The chemical problem at this site on CdgR, a cyclic di-GMP regulator from Enterobacterales, was how to cover a surface of mixed character. Its helices and loops set leucines and aromatic rings among serines, asparagines and charged groups, and a binder has to bury the greasy parts without leaving polar atoms stranded. All the structures and outcomes here were computed, and none was measured at the bench.

The target sequence was: MKIQFETDFIIRHVFQPVYTLGGRLLAVDIQSRFNSQDGALAMPTEIGVNLLPAAQKAALFYEQLALIEAWADWFIMHQVLLTINVDEALATLLLQDNELRQRLRRQPFIVIEISESFPRLSDGKNNETIRRLSENFTLWLDDFGSGQATLTPLYDGLFSYVKIDKRFYWRLFSHPGSDTVLDSLLRNINLLCKGIIVSGIENKTYFNHLDRAGVFGLQGFLWPAVDAERLDTLRIIPTEFITAGAPDNE

The starting minibinder, 68 residues long, was: GLEAVVRRLRKKRGQLLTREEMHELLNARKEVTGDYEFVDHLLRIFDRLIPRTNKIANGEIPPPFPRR

Backbone model:
């Protein structure tokens, strides 16, 4: 997909892996990358998506969905989940358009990710949009700790997995006692969901210093995103999990 | 100090800390780091989280998801 701001941008879709502690591919997160046509400029995904008018945002989503459907047999065969980030506008579209909603529901591997910044998320199940989404789709909470860290949605059982915001997670690593605070946080949150994913694993140093107690999965730039044609390469267990003697605790 | 509090509370790893224990730890950290905004944020999280999760752990209310 090509979009025009002051300079023409090409949008391509990539898949960012989420691994269990044993190095097994749990899920991929579909993301859009915005690059200038000459390749000299890259726009951060959050900025690029937020600049799109509603019609172009919808068109981008339809393009993603078509790509997901083309690869559906791969996801089903290998039992790999696909997560899609959904903001309020896309959530409204999904709830108003039954044909689109059923199109997604036909794919058993699709998971909807909702950011902590989603409007009125603090209302939990009393947020009609979130409640209806949770009745139609499996939801993961993204960016936990990036905002008010509201707990009502977790108490209401709306989110099966919680992804900890990378800045929040790393801010916990500052002084003695960080491991105790982190252990307590993860232990308490694990009572409210099926598992916790730590994002922002940017390099081997972060991976090696990670306290794995209470962690279900990992995501970060240490394991780069790939295009669709390279999806199967993500199933090779990354060497970091092999050399660390990663336990088989899936 | 922070180090003594950490050493004592680390022995409870694998257990849920009380609100009082968490306050002791976080206030000691606040004193050492000077990161008052972040620590106050953590205090608010734990103040809301711990009472509910203690009830789940005690069997007073069910967890939102079945145990694995």
């Amino acid at each position: 997909m090509k979009i025009q701001f002051e300079t023409d941008f090409i949008i391509r879709h990539v898949f960012q892996p989420v691994y269990t502690l044993g190095g097994r591919l749990l899920a991929v997160d579909i993301q859009s990358r915005f690059n200038s046509q000459d390749g000299a400029l890259a726009m951060p995904t959050e900025i690029g998506v937020n600049l799109l008018p509603a019609a172009q945002k919808a068109a981008l989503f339809y393009e993603q969905l078509a790509l997901i459907e083309a690869w559906a047999d791969w996801f089903i065969m290998h039992q790999v989940l696909l997560t899609i980030n959904v903001d309020e506008a896309l959530a409204t579209l999904l709830l108003q358009d039954n044909e689109l909603r059923q199109r997604l529901r036909r794919q058993p591997f699709i998971v909807i990710e909702i950011s902590e910044s989603f409007p009125r998320l603090s209302d939990g199940k009393n947020n009609e949009t979130i409640r209806r989404l949770s009745e139609n789709f499996t939801l993961w909470l993204d960016d936990f700790g990036s905002g008010q860290a509201t707990l009502t949605p977790l108490y209401d059982g709306l989110f099966s997995y919680v992804k900890i915001d990378k800045r929040f997670y790393w801010r916990l690593f500052s002084h003695p006692g960080s491991d105790t605070v982190l252990d307590s946080l993860l232990r308490n949150i694990n009572l409210l969901c099926k598992g916790i994913i730590v994002s922002g694993i940017e390099n081997k140093t972060y991976f090696n210093h990670l306290d794995r107690a209470g962690v279900f999965g990992l995501q970060g730039f240490l394991w780069p995103a790939v295009d669709a044609e390279r999806l199967d390469t993500l199933r090779i267990i990354p060497t970091e999990f092999i050399t660390a003697g990663a336990p088989d605790n899936e | 100090g922070l180090e003594a509090v950490v050493r004592r509370l680390r022995k409870k790893r694998g257990q849920l800390l009380t609100r009082e224990e968490m306050h002791e730890l976080l206030n000691a950290r606040k004193e050492v780091t000077g990161d008052y905004e972040f620590v106050d944020h953590l205090l608010r999280i734990f103040d809301r989280l711990i009472p509910r999760t203690n009830k789940i752990a005690n069997g007073e209310i069910p967890p939102p998801f079945p145990r694995r």

In the starting model, the binder's third helix lay along the target from F168 to L192, its second helix covered T180 and V181, and its tail reached the loops around F159 and C193. Every residue below numbered above 100 belongs to the target, and the rest belong to the binder. Each design was made from the best one so far, which I call the reference.

The first design, T53→V + F65→Y, was predicted to bind less strongly than the reference. Binder T53 had hydrogen-bonded to target N188 while lying against L191 and L192. Valine has nearly the same shape but no hydroxyl, and it gave up both the bond and the L192 contact. Y65 kept the phenylalanine's packing and added hydrogen bonds to the backbone of G157 and S160. The loss at 53 may have outweighed that gain, though the mutations were not separated.

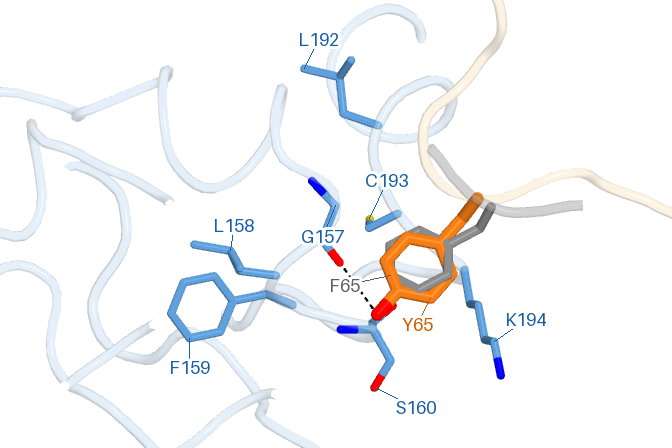
F65→Y beside target G157, F159, S160 and C193, with the old side chain in gray, the new one in orange and target residues in blue. Here and below, any dashes link polar atoms that lie close in one sampled model; some don't hold up in repeat predictions, and the text doesn't count them.

Judged against the reference, F38→W + H41→I diminished the computed binding. F38 had sat against target F168, R171 and L172, and the larger indole no longer engaged F168. H41 had rested on Q148, whereas isoleucine, branched and unable to hydrogen-bond, found no lasting partner. Binder R29 also lost its bond to the L172 backbone. Either mutation could have been responsible.

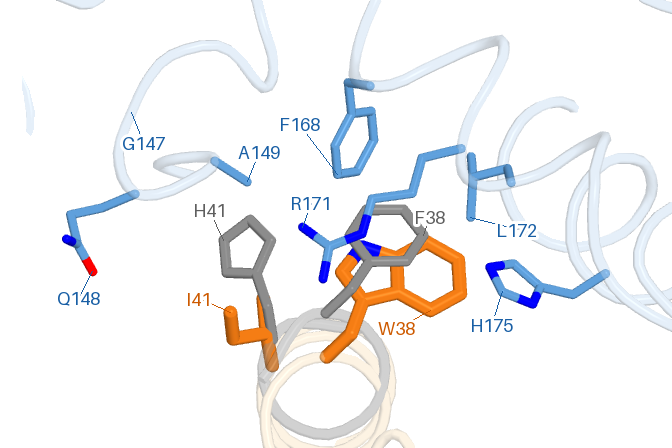
F38→W + H41→I among target Q148, F168, R171 and L172.

Q15→M + L16→N left the binder on a par with the reference in predicted binding. Position 15, in the loop after the first helix, only grazed target R187 with either side chain. L16 had packed against R187 and L191, and asparagine merely brushed them and N188. That packing seemed dispensable, at least in this pairing, and the reference stood.

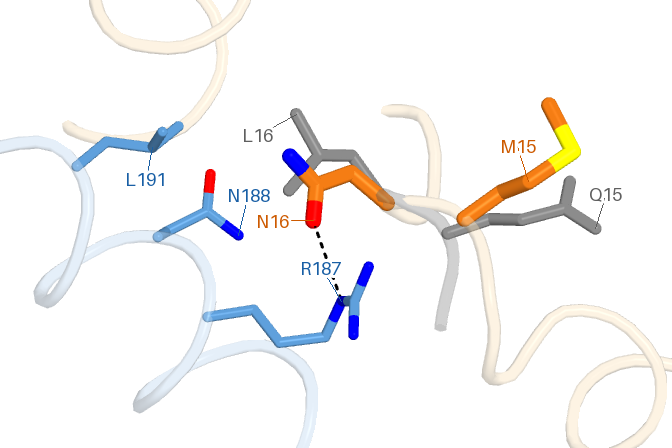
Q15→M + L16→N near target R187, N188 and L191.

With N54→M, predicted affinity improved, and this design became the reference. Neither side chain at this third-helix position made steady contact with the target. The one new interaction was a distant hydrogen bond from binder D35 to target H175. Methionine favors a helix more than asparagine does and might have steadied the binder, but the contacts did not explain the gain.

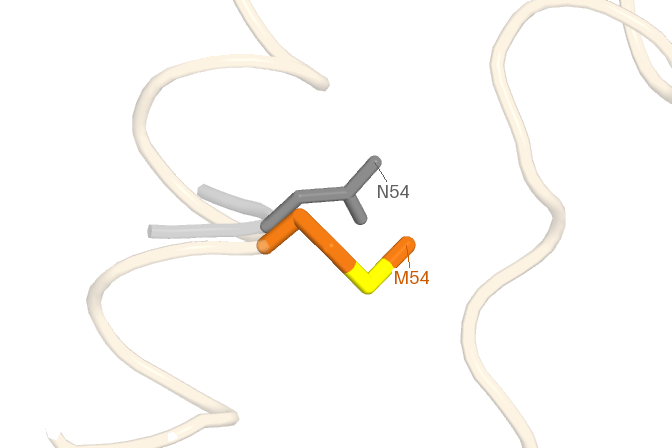
N54→M, with no target residue close enough to be drawn.

Next came L42→F, which was modelled as a looser binder than the reference. L42 lay on the third helix against target F168 and L172, and the ring kept both while reaching V181 as well. Around it, however, binder F38 came off F168, and D35 lost its salt bridge to R171 and its bond to H175. New contacts from V6 and R67 did not make up the difference. I took this to mean that the extra bulk crowded a patch that leucine already filled.

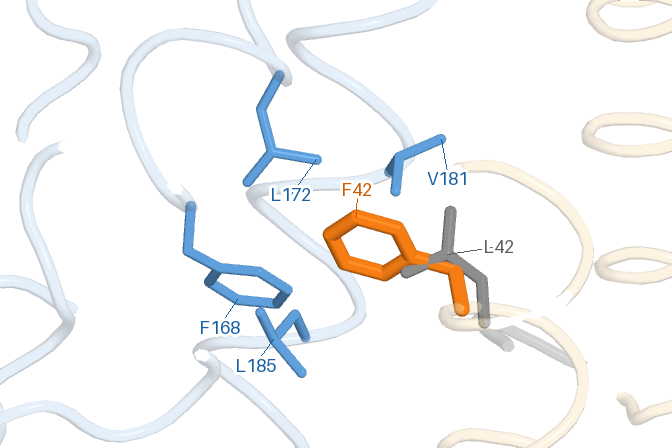
L42→F against target F168, L172, V181 and L185.

The Q15→E variant was about the same as the reference in predicted binding. A carboxylate near target R187 might have formed a salt bridge, but the glutamate only skimmed the arginine, as the glutamine had. The mutation was not kept.

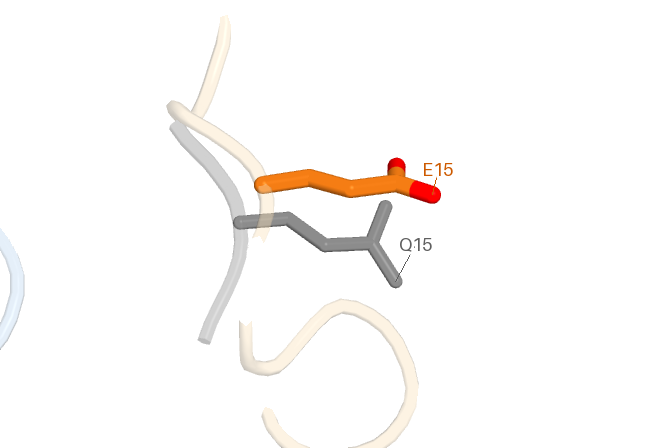
Q15→E, with no target residue near enough to appear.

Q15→L + R48→F was expected to bind less strongly than the reference. Position 15 again stayed at the margin of R187. On the third helix, F48 added packing on target L151 and kept the hydrogen bond to Y155, which came from the binder's main chain. Further hydrogen bonds appeared from R29, L49 and R52, while the one from D35 to H175 disappeared. The earlier tolerance at 15 cast suspicion on replacing the charged arginine, but the mostly added contacts offered no clear reason for the decline.

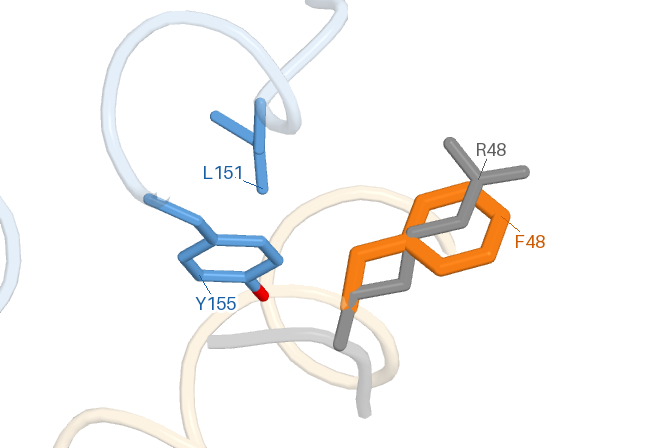
R48→F beside target L151 and Y155.

Set against the reference, L17→F + Y36→H improved the computed binding, and both mutations were carried forward. L17, in the loop before the second helix, had scarcely reached target T180 and S184. The phenylalanine packed on both, and binder M22 now settled against S184 too. A broad ring suits a stretch of helix where short side chains leave room, so F17 was the likelier contributor, though it was not isolated. Position 36 had no stable target contact before or after. The D35 bond to H175 was lost here, so it was evidently not required for a gain.

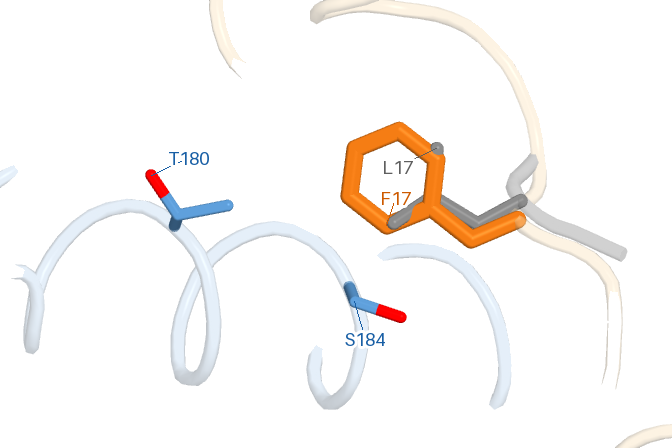
L17→F over target T180 and S184.

F46→N made the binder far inferior to the new reference in predicted binding. From the middle of the third helix, F46 had covered target V181, S184 and L185. Asparagine retained only a glancing touch on S184, and binder L16 slipped off N188. A small amide in place of the ring presumably left a gap over the valine and leucine, at the center of the interface.

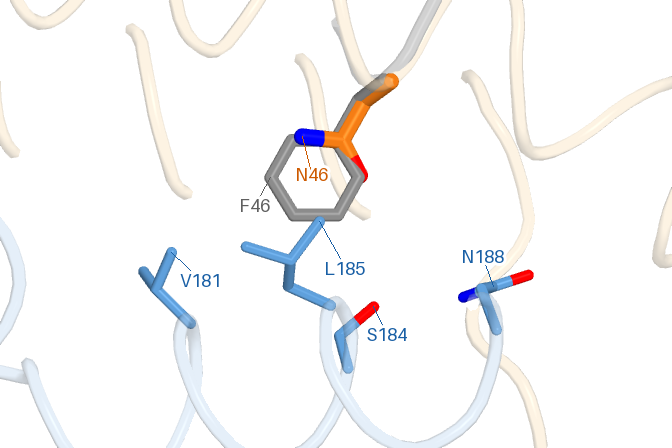
F46→N facing target V181, S184, L185 and N188.

With M22→A, predicted affinity fell far below that of the reference. The methionine on the second helix had packed on target S184, which alanine was too short to reach. That was a heavy penalty for so modest a contact. M22 may also have supported the binder's own packing around F17 and F46, although the target contacts alone could not show this.

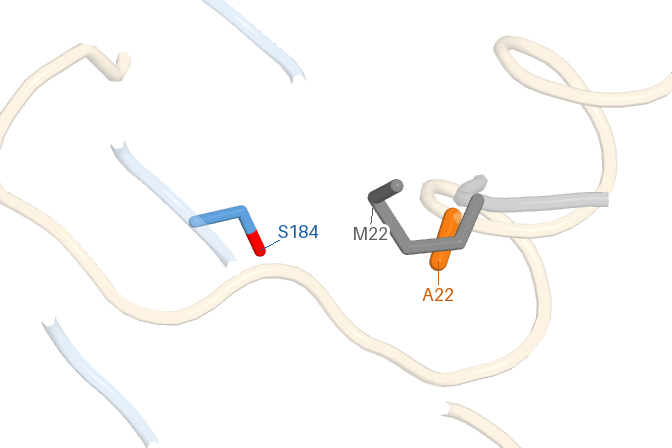
M22→A opposite target S184.

R10→H + P63→G gave a design modelled as about as tight a binder as the reference, and it was not adopted. R10, on the first helix, had formed a salt bridge with target D179, which the shorter, mostly neutral histidine did not replace. Position 63 in the tail brushed L191 as either residue, and binder F65 picked up L192. The salt bridge probably contributed little, as is common for ion pairs at an interface's edge.

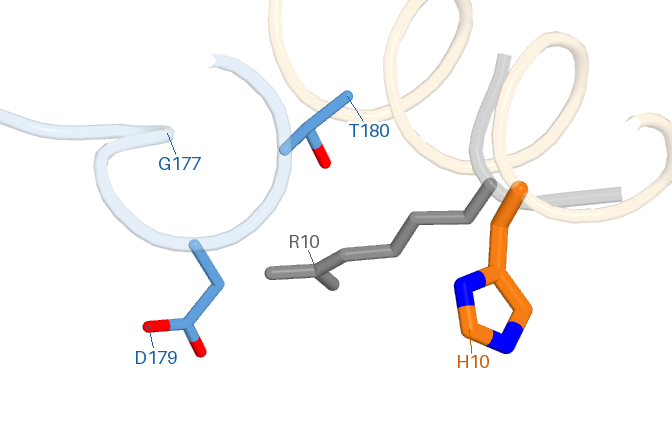
R10→H near target G177, D179 and T180.

The R13→H + T53→I variant was predicted to be a far weaker binder than the reference. It could not be placed on the target with any confidence, so there were no new contacts to interpret. In the reference, R13 only grazed target D183, whereas T53 was bonded to N188 and nestled against L191 and L192. Isoleucine removes the hydroxyl and adds bulk. Both designs that made position 53 nonpolar had lost ground, which suggested that the hydroxyl mattered, but each carried a second mutation.

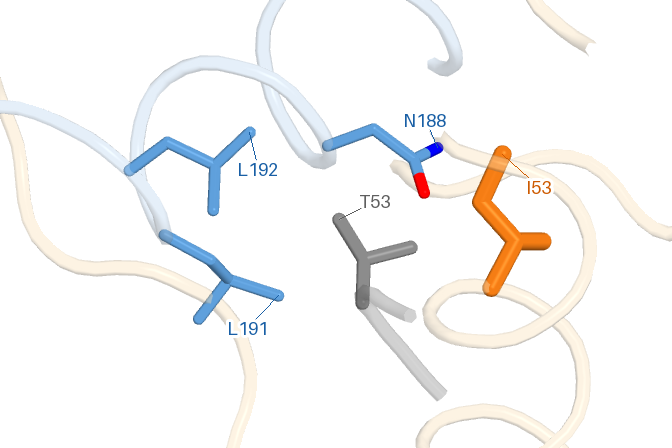
T53→I beside target N188, L191 and L192, with the variant laid onto the earlier design's pose.

F17→M + R52→I bound less strongly than the reference in the prediction. M17 made only marginal contact with target T180 and S184, much as the original leucine had, and binder M22 again drew away from S184. I52 still lay against Y155, but R48 lost its main-chain bond to that tyrosine, and H41 shifted from Q148 toward G145 and F168. This fitted a preference for a ring at 17, without excluding a cost from the mutation at 52.

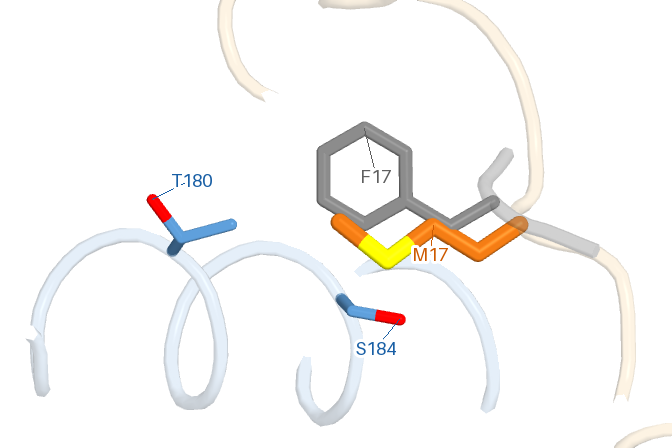
F17→M over target T180 and S184.

Relative to the reference, R13→K made no appreciable change to computed binding and was not kept. The arginine's faint contact with target D183 vanished, and lysine found no other steady partner. This tolerance pointed further toward T53→I as the cause of the earlier collapse, although lysine keeps a positive charge that histidine largely lacks.

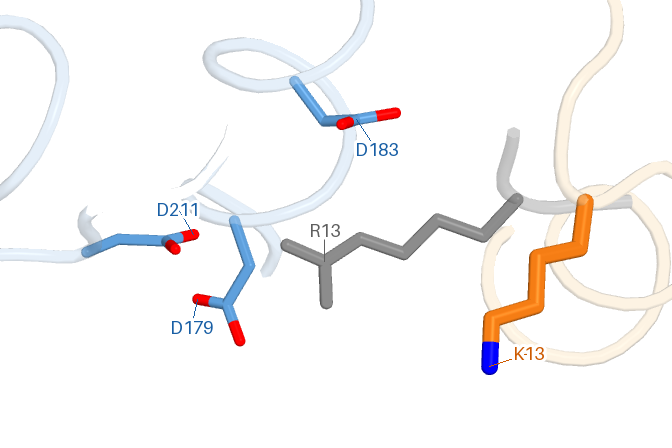
R13→K near target D179, D183 and D211.

R29→M made the binder superior in predicted binding, and this design became the reference. From the second helix, R29 had hydrogen-bonded to the backbone of target L172 and leaned on H175. Methionine gave up the bond and lay against both H175 and G177. Binder T33 now met P176, and D35 packed on H175 and bonded to it again, while H41 left Q148 and L42 left L172. A flexible, uncharged side chain apparently let this end of the binder sit more snugly on the target loop.

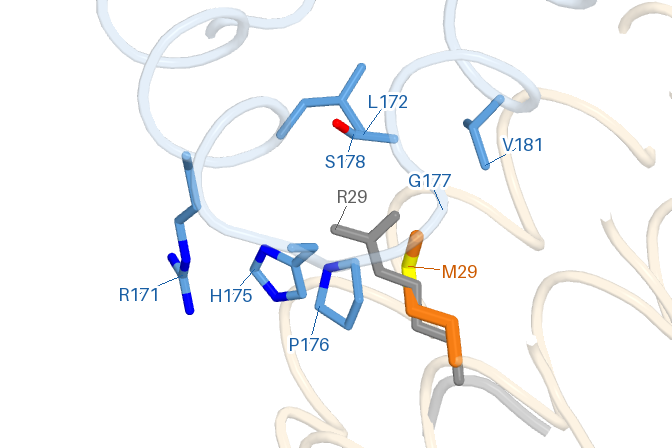
R29→M against target L172, H175, P176 and G177.

With F38→W, now on its own, predicted affinity stayed about level with the reference, so the phenylalanine remained. Tryptophan kept the contacts with target F168, R171, L172 and H175. Binder R48 gained a bond to the A149 backbone, while H41 lost G145 and F168. This made H41→I the likelier cause of the second design's decline, with the caveat that the surrounding binder had changed since then.

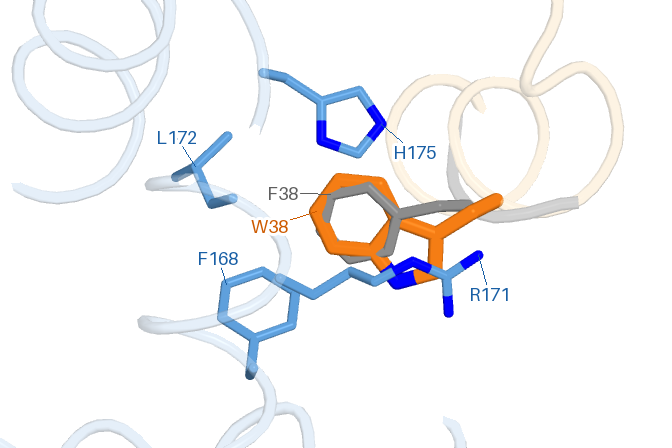
F38→W among target F168, R171, L172 and H175.

The best design overall was therefore the one that introduced R29→M, carrying L17→F + R29→M + Y36→H + N54→M relative to the start. It was predicted to bind far better than the starting design, with a confidently modelled interface.

Its sequence was: GLEAVVRRLRKKRGQLFTREEMHELLNAMKEVTGDHEFVDHLLRIFDRLIPRTMKIANGEIPPPFPRR

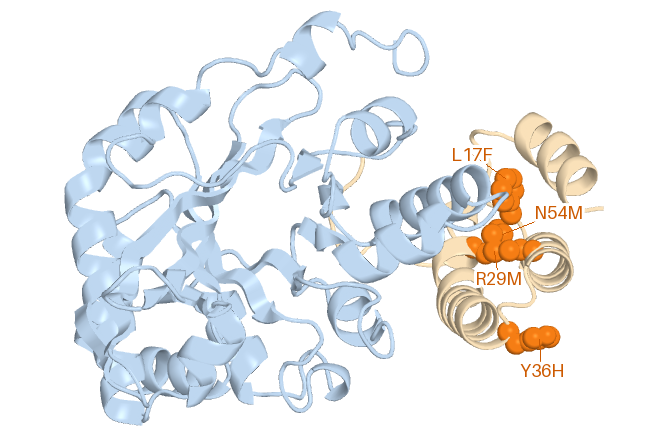
The whole final complex, with the target in pale blue, the binder in pale orange and the side chains that differ from the start as orange spheres.

For this target, the predictions favored nonpolar cover over the helix from T180 to L185. Binder F46 and M22 had the clearest support, since shrinking either was very costly, and a ring at 17 probably helped. The patch around target F168 suited either phenylalanine or tryptophan at 38 and leucine rather than phenylalanine at 42, while the H175 loop preferred methionine to arginine at 29. Methionine at 54 was also favored, for reasons that remained unclear.

With less certainty, the models favored keeping polar side chains at two places, T53 against target N188 and H41 near the G145 to Q148 loop. Binder positions 10, 15, 16 and 63 tolerated the changes tried, as did 13 with lysine, and offered no net gain. The things to avoid were small side chains over the central helix, extra bulk at 42 and, probably, nonpolar replacements at 53. Added contacts alone were a poor guide, since several designs gained them and still fell in predicted affinity.